Mutating a minibinder against a DUF2239 domain-containing protein

Target, a DUF2239 domain-containing protein from Alphaproteobacteria: MTTPISGTLTAFAGTRRLASGPAAEVAIALSRYGGDAPILIWRDSTGHEMDLDLRGSEADIRARYAPPSRGRGRPKLGVTPREVTLLPRHWDWLASQRGGASAALRRLVDEARKAEARGDSLPRQRIDAAWQFMTSMAGDLPGFEEASRKLYANDLRGAEALMQEWPKDVVTHIWTLLDYRADG

Starting binder: MKKSKEELKKELEEALEELKREMREYFKNVPSLEDFEKEPPEPPDEDWLEDPEIWKLYNRVARLWFKVRR

Folding the sequences together gives this model.
Amino acid sequence: MTTPISGTLTAFAGTRRLASGPAAEVAIALSRYGGDAPILIWRDSTGHEMDLDLRGSEADIRARYAPPSRGRGRPKLGVTPREVTLLPRHWDWLASQRGGASAALRRLVDEARKAEARGDSLPRQRIDAAWQFMTSMAGDLPGFEEASRKLYANDLRGAEALMQEWPKDVVTHIWTLLDYRADG
Amino acid sequence: MKKSKEELKKELEEALEELKREMREYFKNVPSLEDFEKEPPEPPDEDWLEDPEIWKLYNRVARLWFKVRR
């Protein structure tokens, strides 16, 4: 069973952005691309790289990536233990929460799932997505390491100053992922 | 001038071993090379921002991971 592709994808040919949007629209835009530049496709919500199947007609592509129409079955109740490793301060904080660490983790995961379903993203999720994207697309460019530090330190203006000579479409997409309005 | 995928994997292995050595005071469970080949790198922990050398090493590992995938 294939996992549905939801949310916004963005395709790059080299350092130039080709398309952003639902999977079907991006796949169609890619099927029409006639150049030789390397193609990379990004899931905007996570910054993770992914692939699309471009075989067939545009109708085939639209059918392949149409949003699923589904009725949701009733979720199973109960918990399944799994081992996870966190830093000591993470365990301390979780243990201090109402219901203890396991209950706190379930609430955090449920809230993240609900936010994702609403199309919301947390500010940290946006920074993480940008870091994933820029590490791949700008990781060898001058200033990358310091720019990435400044993003996580919430110094967006300082990061912007370090990106001035980076490819324009790459920088623009970093700001799009961050929901940041650079003055201009 | 372009490095082969095998050369990039060797560099990633070396960078990961250096990261593991530098980070054993911070992590008890550092991901294996096999884990990195299967999943994208996790974003760094904010506490690492205070250690520029760890930050540099982690970003180098992440950059190499992306190059190996290509």

All structures and outcomes here come from computational prediction rather than measurement, and real binding may differ.

1. Q: Tyr58, in the binder's second helix, rests against target Trp131. What does Tyr58Phe do?

A: It is predicted to be neutral, so the starting design remains the parent. Phenylalanine still meets Trp131, suggesting that the hydroxyl is dispensable, although contacts shift around binder Pro43 and Pro44.

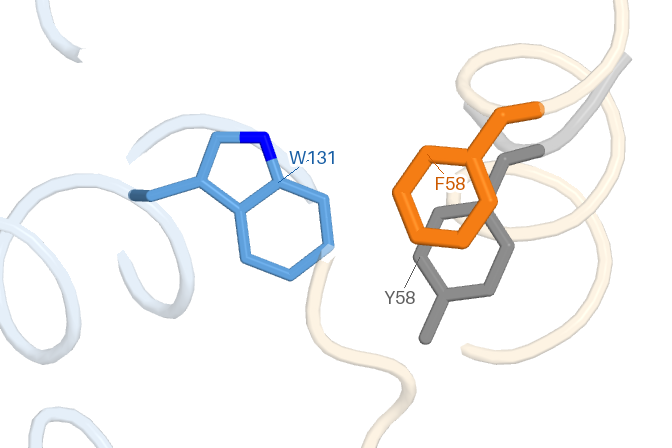
Tyr58Phe beside target Trp131, with the old side chain gray, the new one orange and the target blue. Here and below, any dashes link polar atoms that lie close in one sampled model; the text goes by what most predictions agree on, which may be fewer bonds.

2. Q: Binder loop residue Asp47 forms a salt bridge with target Arg89, while Phe66 in the second helix touches target Trp42, Thr135 and Ser136. How does Asp47Gly+Phe66Trp fare?

A: Predicted binding is about the same, and the parent stays. Glycine gives up the salt bridge; tryptophan keeps phenylalanine's partners and adds target Glu49. The mutations may offset each other, or both may matter little.

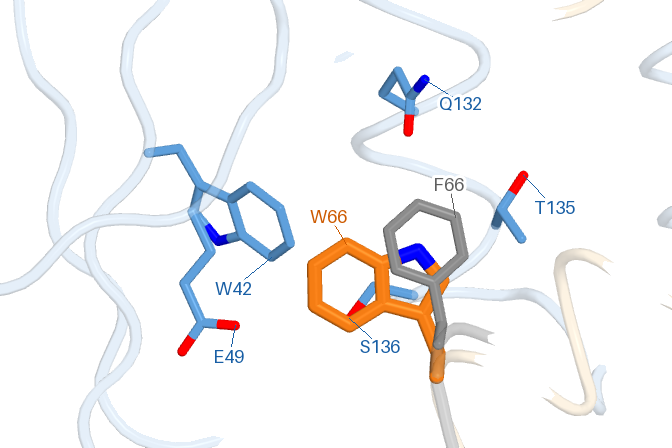
Phe66Trp with target Trp42, Glu49, Gln132, Thr135 and Ser136.

3. Q: Pro43, in the binder's loop, lies against target Asp128 and Trp131. What follows from Pro43Ala?

A: The model sees no real difference, and the mutation is not kept. Alanine touches only Asp128, and binder Asp45 loses its salt bridge to target Arg89. Neither lost contact seems essential.

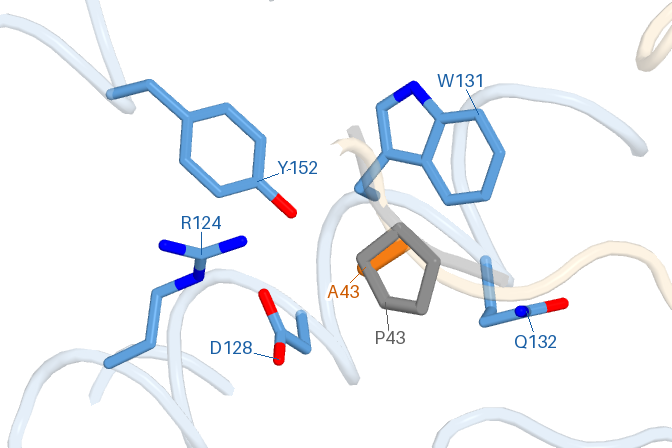
Pro43Ala near target Asp128 and Trp131.

4. Q: Binder loop residue Asn29 has no lasting contact with the target. Does Asn29Gln matter?

A: Its predicted effect is neutral, leaving the parent in place. Glutamine also stays off the target, as fits a conservative swap outside the interface, though binder Asn59 gains a hydrogen bond to target Ser148.

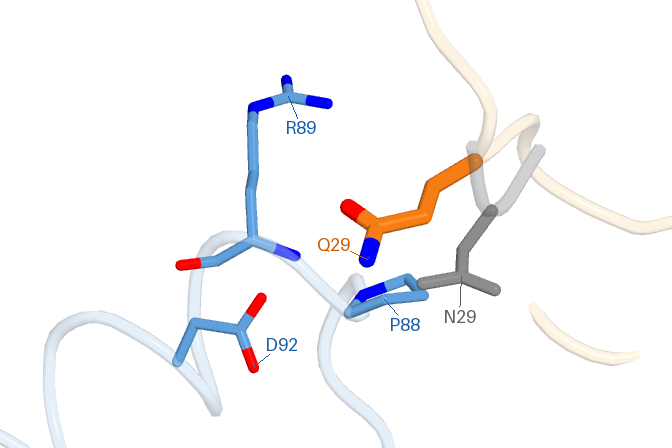
Asn29Gln with target Pro88, Arg89 and Asp92, the old binder overlaid on the new pose.

5. Q: Arg63, in the binder's second helix, touches target Gly139 and Phe144, hydrogen-bonds to the Gly139 backbone and pairs with target Glu145. What happens with Arg63Trp?

A: Predicted binding is much stronger, and this candidate becomes the parent. Tryptophan lies against target Thr135, Gly139 and Asp140. Glycine leaves the backbone exposed, which probably suits a broad, flat ring. Elsewhere, binder Arg70 gains contact with target Leu40 and a salt bridge to target Glu49, while binder Asp45 and Lys67 lose their salt bridges.

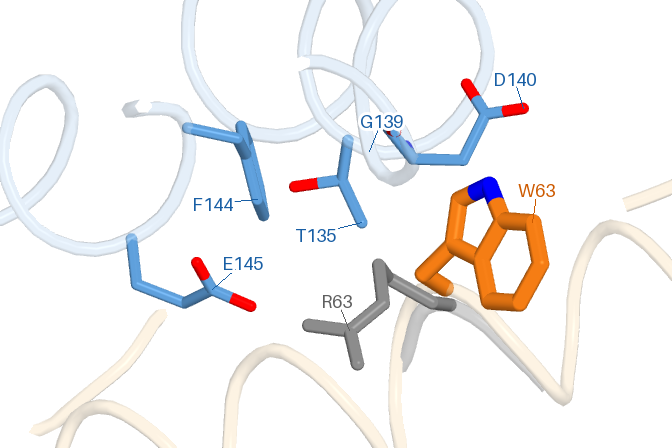
Arg63Trp with target Thr135, Gly139, Asp140, Phe144 and Glu145.

6. Q: Binder loop residue Leu49 nestles against target Arg149, Tyr152 and Ala153, and its backbone hydrogen-bonds to Arg149. How does Leu49Met compare?

A: This candidate is less likely to bind, by the model, and is dropped. Methionine retains only Tyr152, and binder Pro44 loses target Trp131 and Tyr152. Branched leucine may seat the loop better than a longer, more flexible chain.

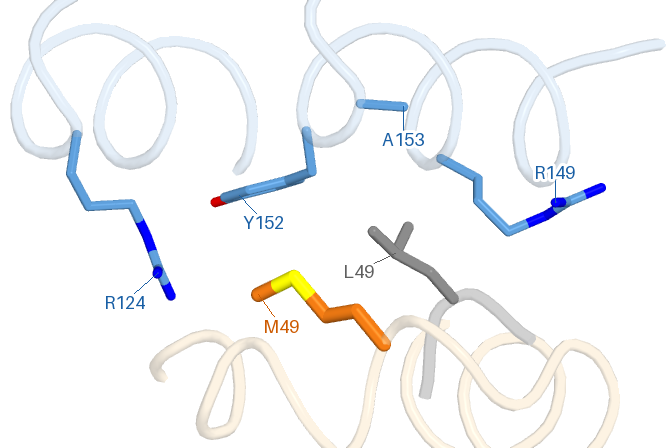
Leu49Met near target Arg149, Tyr152 and Ala153.

7. Q: Asn59, in the binder's second helix, hydrogen-bonds to target Trp131 and Ser148 and touches target Phe144. What is the effect of Asn59Arg?

A: It is predicted to be strongly deleterious and is discarded. The model cannot place the binder reliably, so new contacts cannot be read. A bulky, charged group may fit poorly beside these aromatic rings.

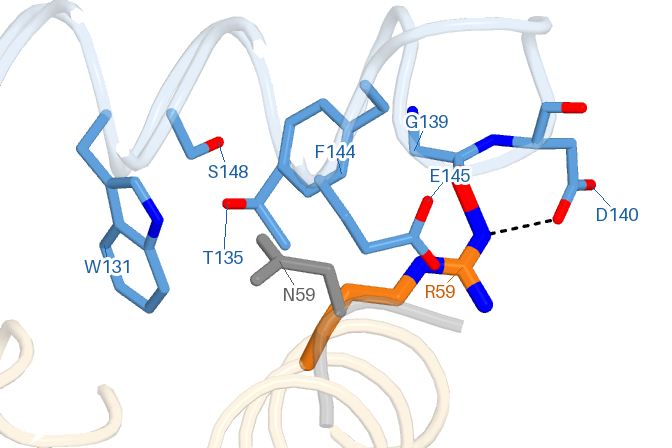
Asn59Arg with target residues including Trp131, Phe144 and Ser148.

8. Q: Binder loop residue Glu42 grazes target Trp131. The binder's terminal Arg70 touches target Leu40, pairs with Glu49 and hydrogen-bonds to Ser136. What comes of Glu42Phe+Arg70Leu?

A: Predicted binding is far weaker, so the parent stands. Phenylalanine only brushes target Trp131 and Gln132, while leucine keeps Leu40 but cannot make arginine's polar bonds. Their loss is a plausible cause, though neither mutation is tested alone.

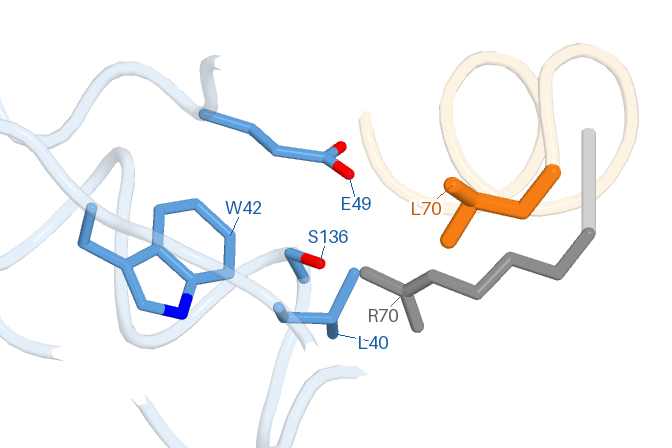
Arg70Leu with target Leu40, Trp42, Glu49 and Ser136.

9. Q: In the current parent, binder loop residue Asp45 only skims target Arg124. What about Asp45Tyr?

A: The model predicts weaker binding, and aspartate stays. Tyrosine is just as marginal against Arg124, and binder Pro52 picks up target Arg149. These contacts do not explain the decline; losing a negative charge near an arginine might contribute.

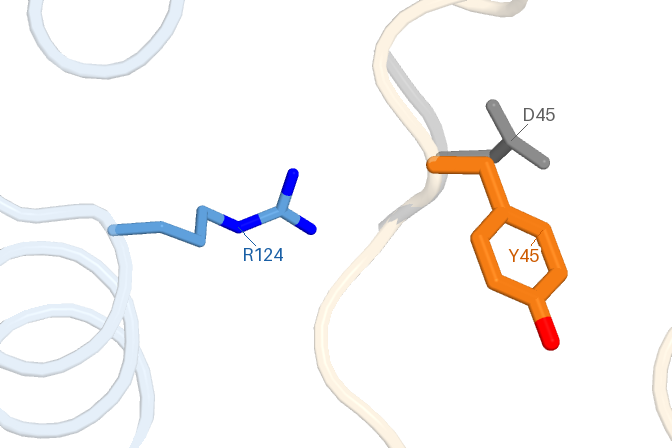
Asp45Tyr near target Arg124.

10. Q: In the binder's second helix, Asn59 hydrogen-bonds to target Trp131 and Ser148 and touches Phe144, while Phe66 meets target Thr135 and Ser136. How does Asn59Met+Phe66Tyr turn out?

A: The pair is predicted to be beneficial and gives the new parent. Methionine trades the hydrogen bonds for close contact with target Trp131, Phe144 and Glu145; unlike arginine, it is uncharged, which may suit the aromatic surroundings. Tyrosine keeps phenylalanine's partners, reaches target Glu49 and hydrogen-bonds to target Gln132. Either mutation, or both, could account for the gain.

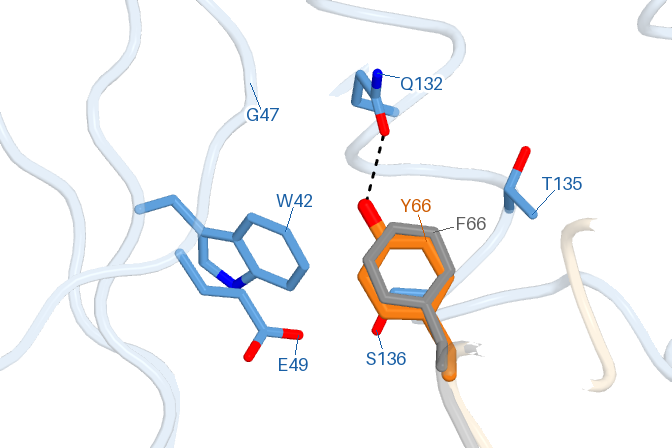
Phe66Tyr with target residues including Glu49, Gln132, Thr135 and Ser136.

11. Q: Binder Glu42 brushes target Trp131 from the loop, and binder Ala62 sits against it from the second helix. What does Glu42Leu+Ala62Leu bring?

A: By the model, this candidate is far less likely to bind, and it is set aside. No dependable binding arrangement emerges. Leucine may crowd Trp131 where alanine fits, but position 42 could also be responsible: both candidates that make it hydrophobic fare badly.

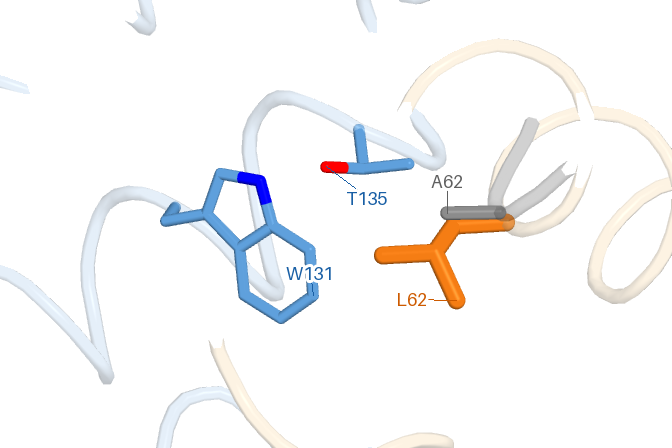
Ala62Leu with target Trp131 and Thr135.

12. Q: Binder loop residue Pro41 leans on target Trp131, and its backbone hydrogen-bonds to target Gln132. What is the result of Pro41Asp?

A: A large loss in predicted binding keeps proline in place. Aspartate preserves the backbone bond but touches target His48 instead of Trp131, and binder Tyr66 loses target Glu49. Proline probably supplies both a nonpolar face for the tryptophan and stiffness for the loop.

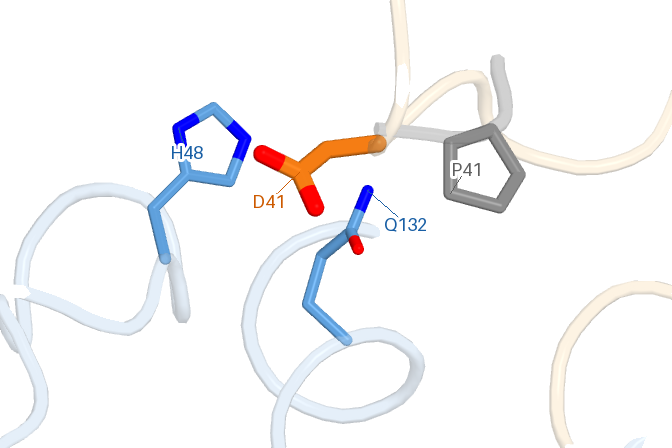
Pro41Asp with target His48 and Gln132, the old binder overlaid on the new pose.

13. Q: In the binder's loop, Glu39 makes no regular target contact and Glu50 just grazes target Arg149. Does Glu39Asn+Glu50Gln change anything?

A: Predicted binding holds about level, and the parent is retained. Neither amide engages the target consistently, so these negative charges appear to contribute little.

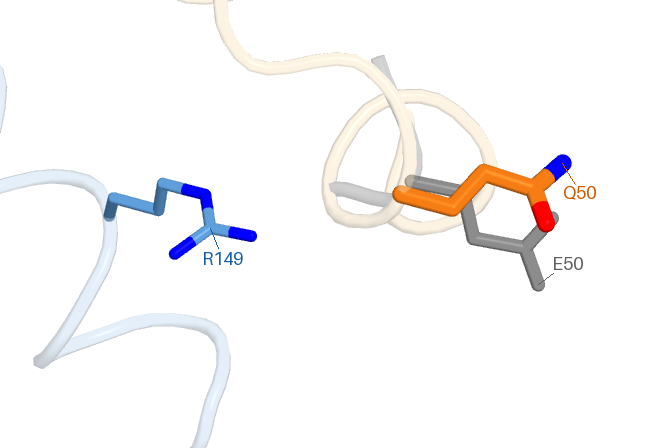
Glu50Gln near target Arg149.

14. Q: What does Glu50Arg do, reversing the charge of that same binder residue at the fringe of target Arg149?

A: This too is predicted to be neutral and is not adopted. Arginine finds no stable partner on the target. With negative, neutral and positive side chains all tolerated, position 50 probably faces mostly solvent.

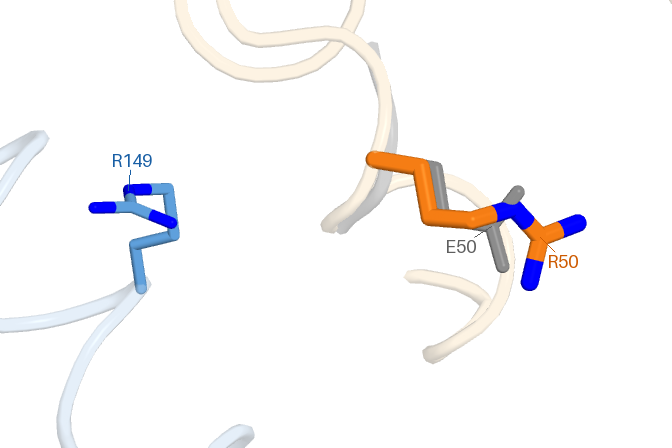
Glu50Arg near target Arg149.

15. Q: Trp55, in the binder's second helix, lies along target Ser148, Arg149 and Tyr152 and hydrogen-bonds to the backbone of target Glu145. How does Trp55Lys fare?

A: Predicted binding is much weaker, and tryptophan stays. The binder's placement becomes too uncertain to assign contacts. Lysine presumably cannot cover the helical surface as the broad ring does, and it brings positive charge near Arg149.

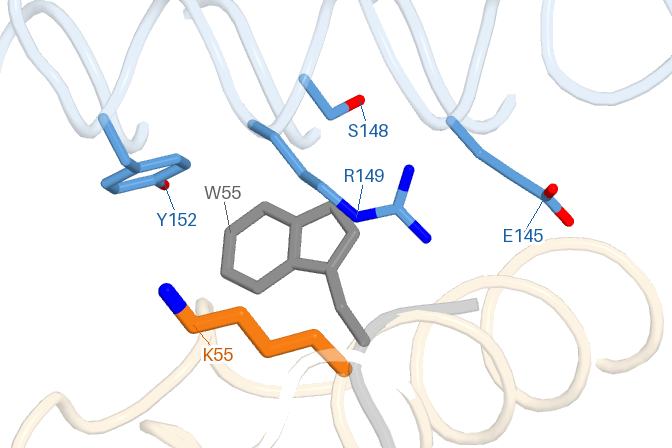
Trp55Lys with target Glu145, Ser148, Arg149 and Tyr152.

16. Q: Tyr26, in the binder's first helix, has no persistent target contact. What happens with Tyr26His?

A: The candidate is more likely to bind, by the model, and is carried forward. Histidine does not engage the target either, so contacts offer no explanation. An indirect effect on the binder's own fold is possible.

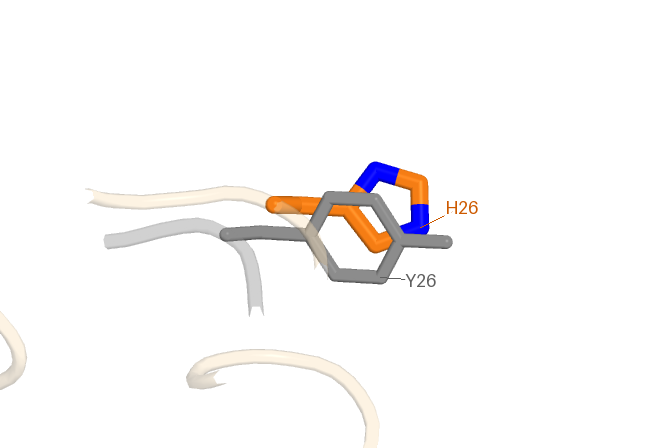
Tyr26His, with no target residue close enough to be drawn.

The best design overall carries Tyr26His+Asn59Met+Arg63Trp+Phe66Tyr. Its interface is modelled with confidence, and its predicted binding is much stronger than that of the starting binder.

Final binder: MKKSKEELKKELEEALEELKREMREHFKNVPSLEDFEKEPPEPPDEDWLEDPEIWKLYMRVAWLWYKVRR

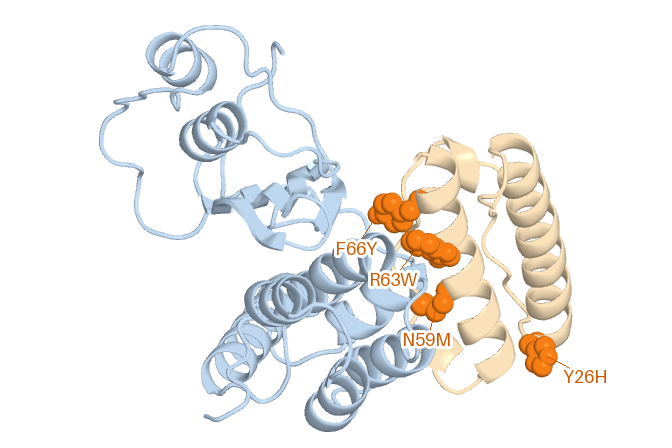
The final complex, with the target pale blue, the binder pale orange and side chains that differ from the start as orange spheres.

For this target, the predictions favor a largely nonpolar surround for its Trp131, supplied by binder Pro41, Pro44, Tyr58, Met59 and Ala62. They favor tryptophan at binder position 63, over target Gly139 and Asp140, and Trp55 with branched Leu49 against target Arg149 and Tyr152. Aromatic rings suit binder positions 58 and 66, with Tyr66 and Met59 favored as a pair, as is histidine at 26, away from the interface.

Polar contacts complete the modelled site: binder Glu46 pairs with target Arg124, binder Arg69 and Arg70 pair with target Glu49, and binder Tyr66 and Arg70 hydrogen-bond to target Gln132 and Ser136, respectively. Binder positions 29, 39, 43 and 50 tolerate the substitutions tried.

The predictions argue against the charged replacements at binder positions 41, 55 and 59, methionine at 49 and tyrosine at 45. Enlarging Ala62, removing Arg70 and making position 42 hydrophobic also look risky, though these are seen only in paired mutations.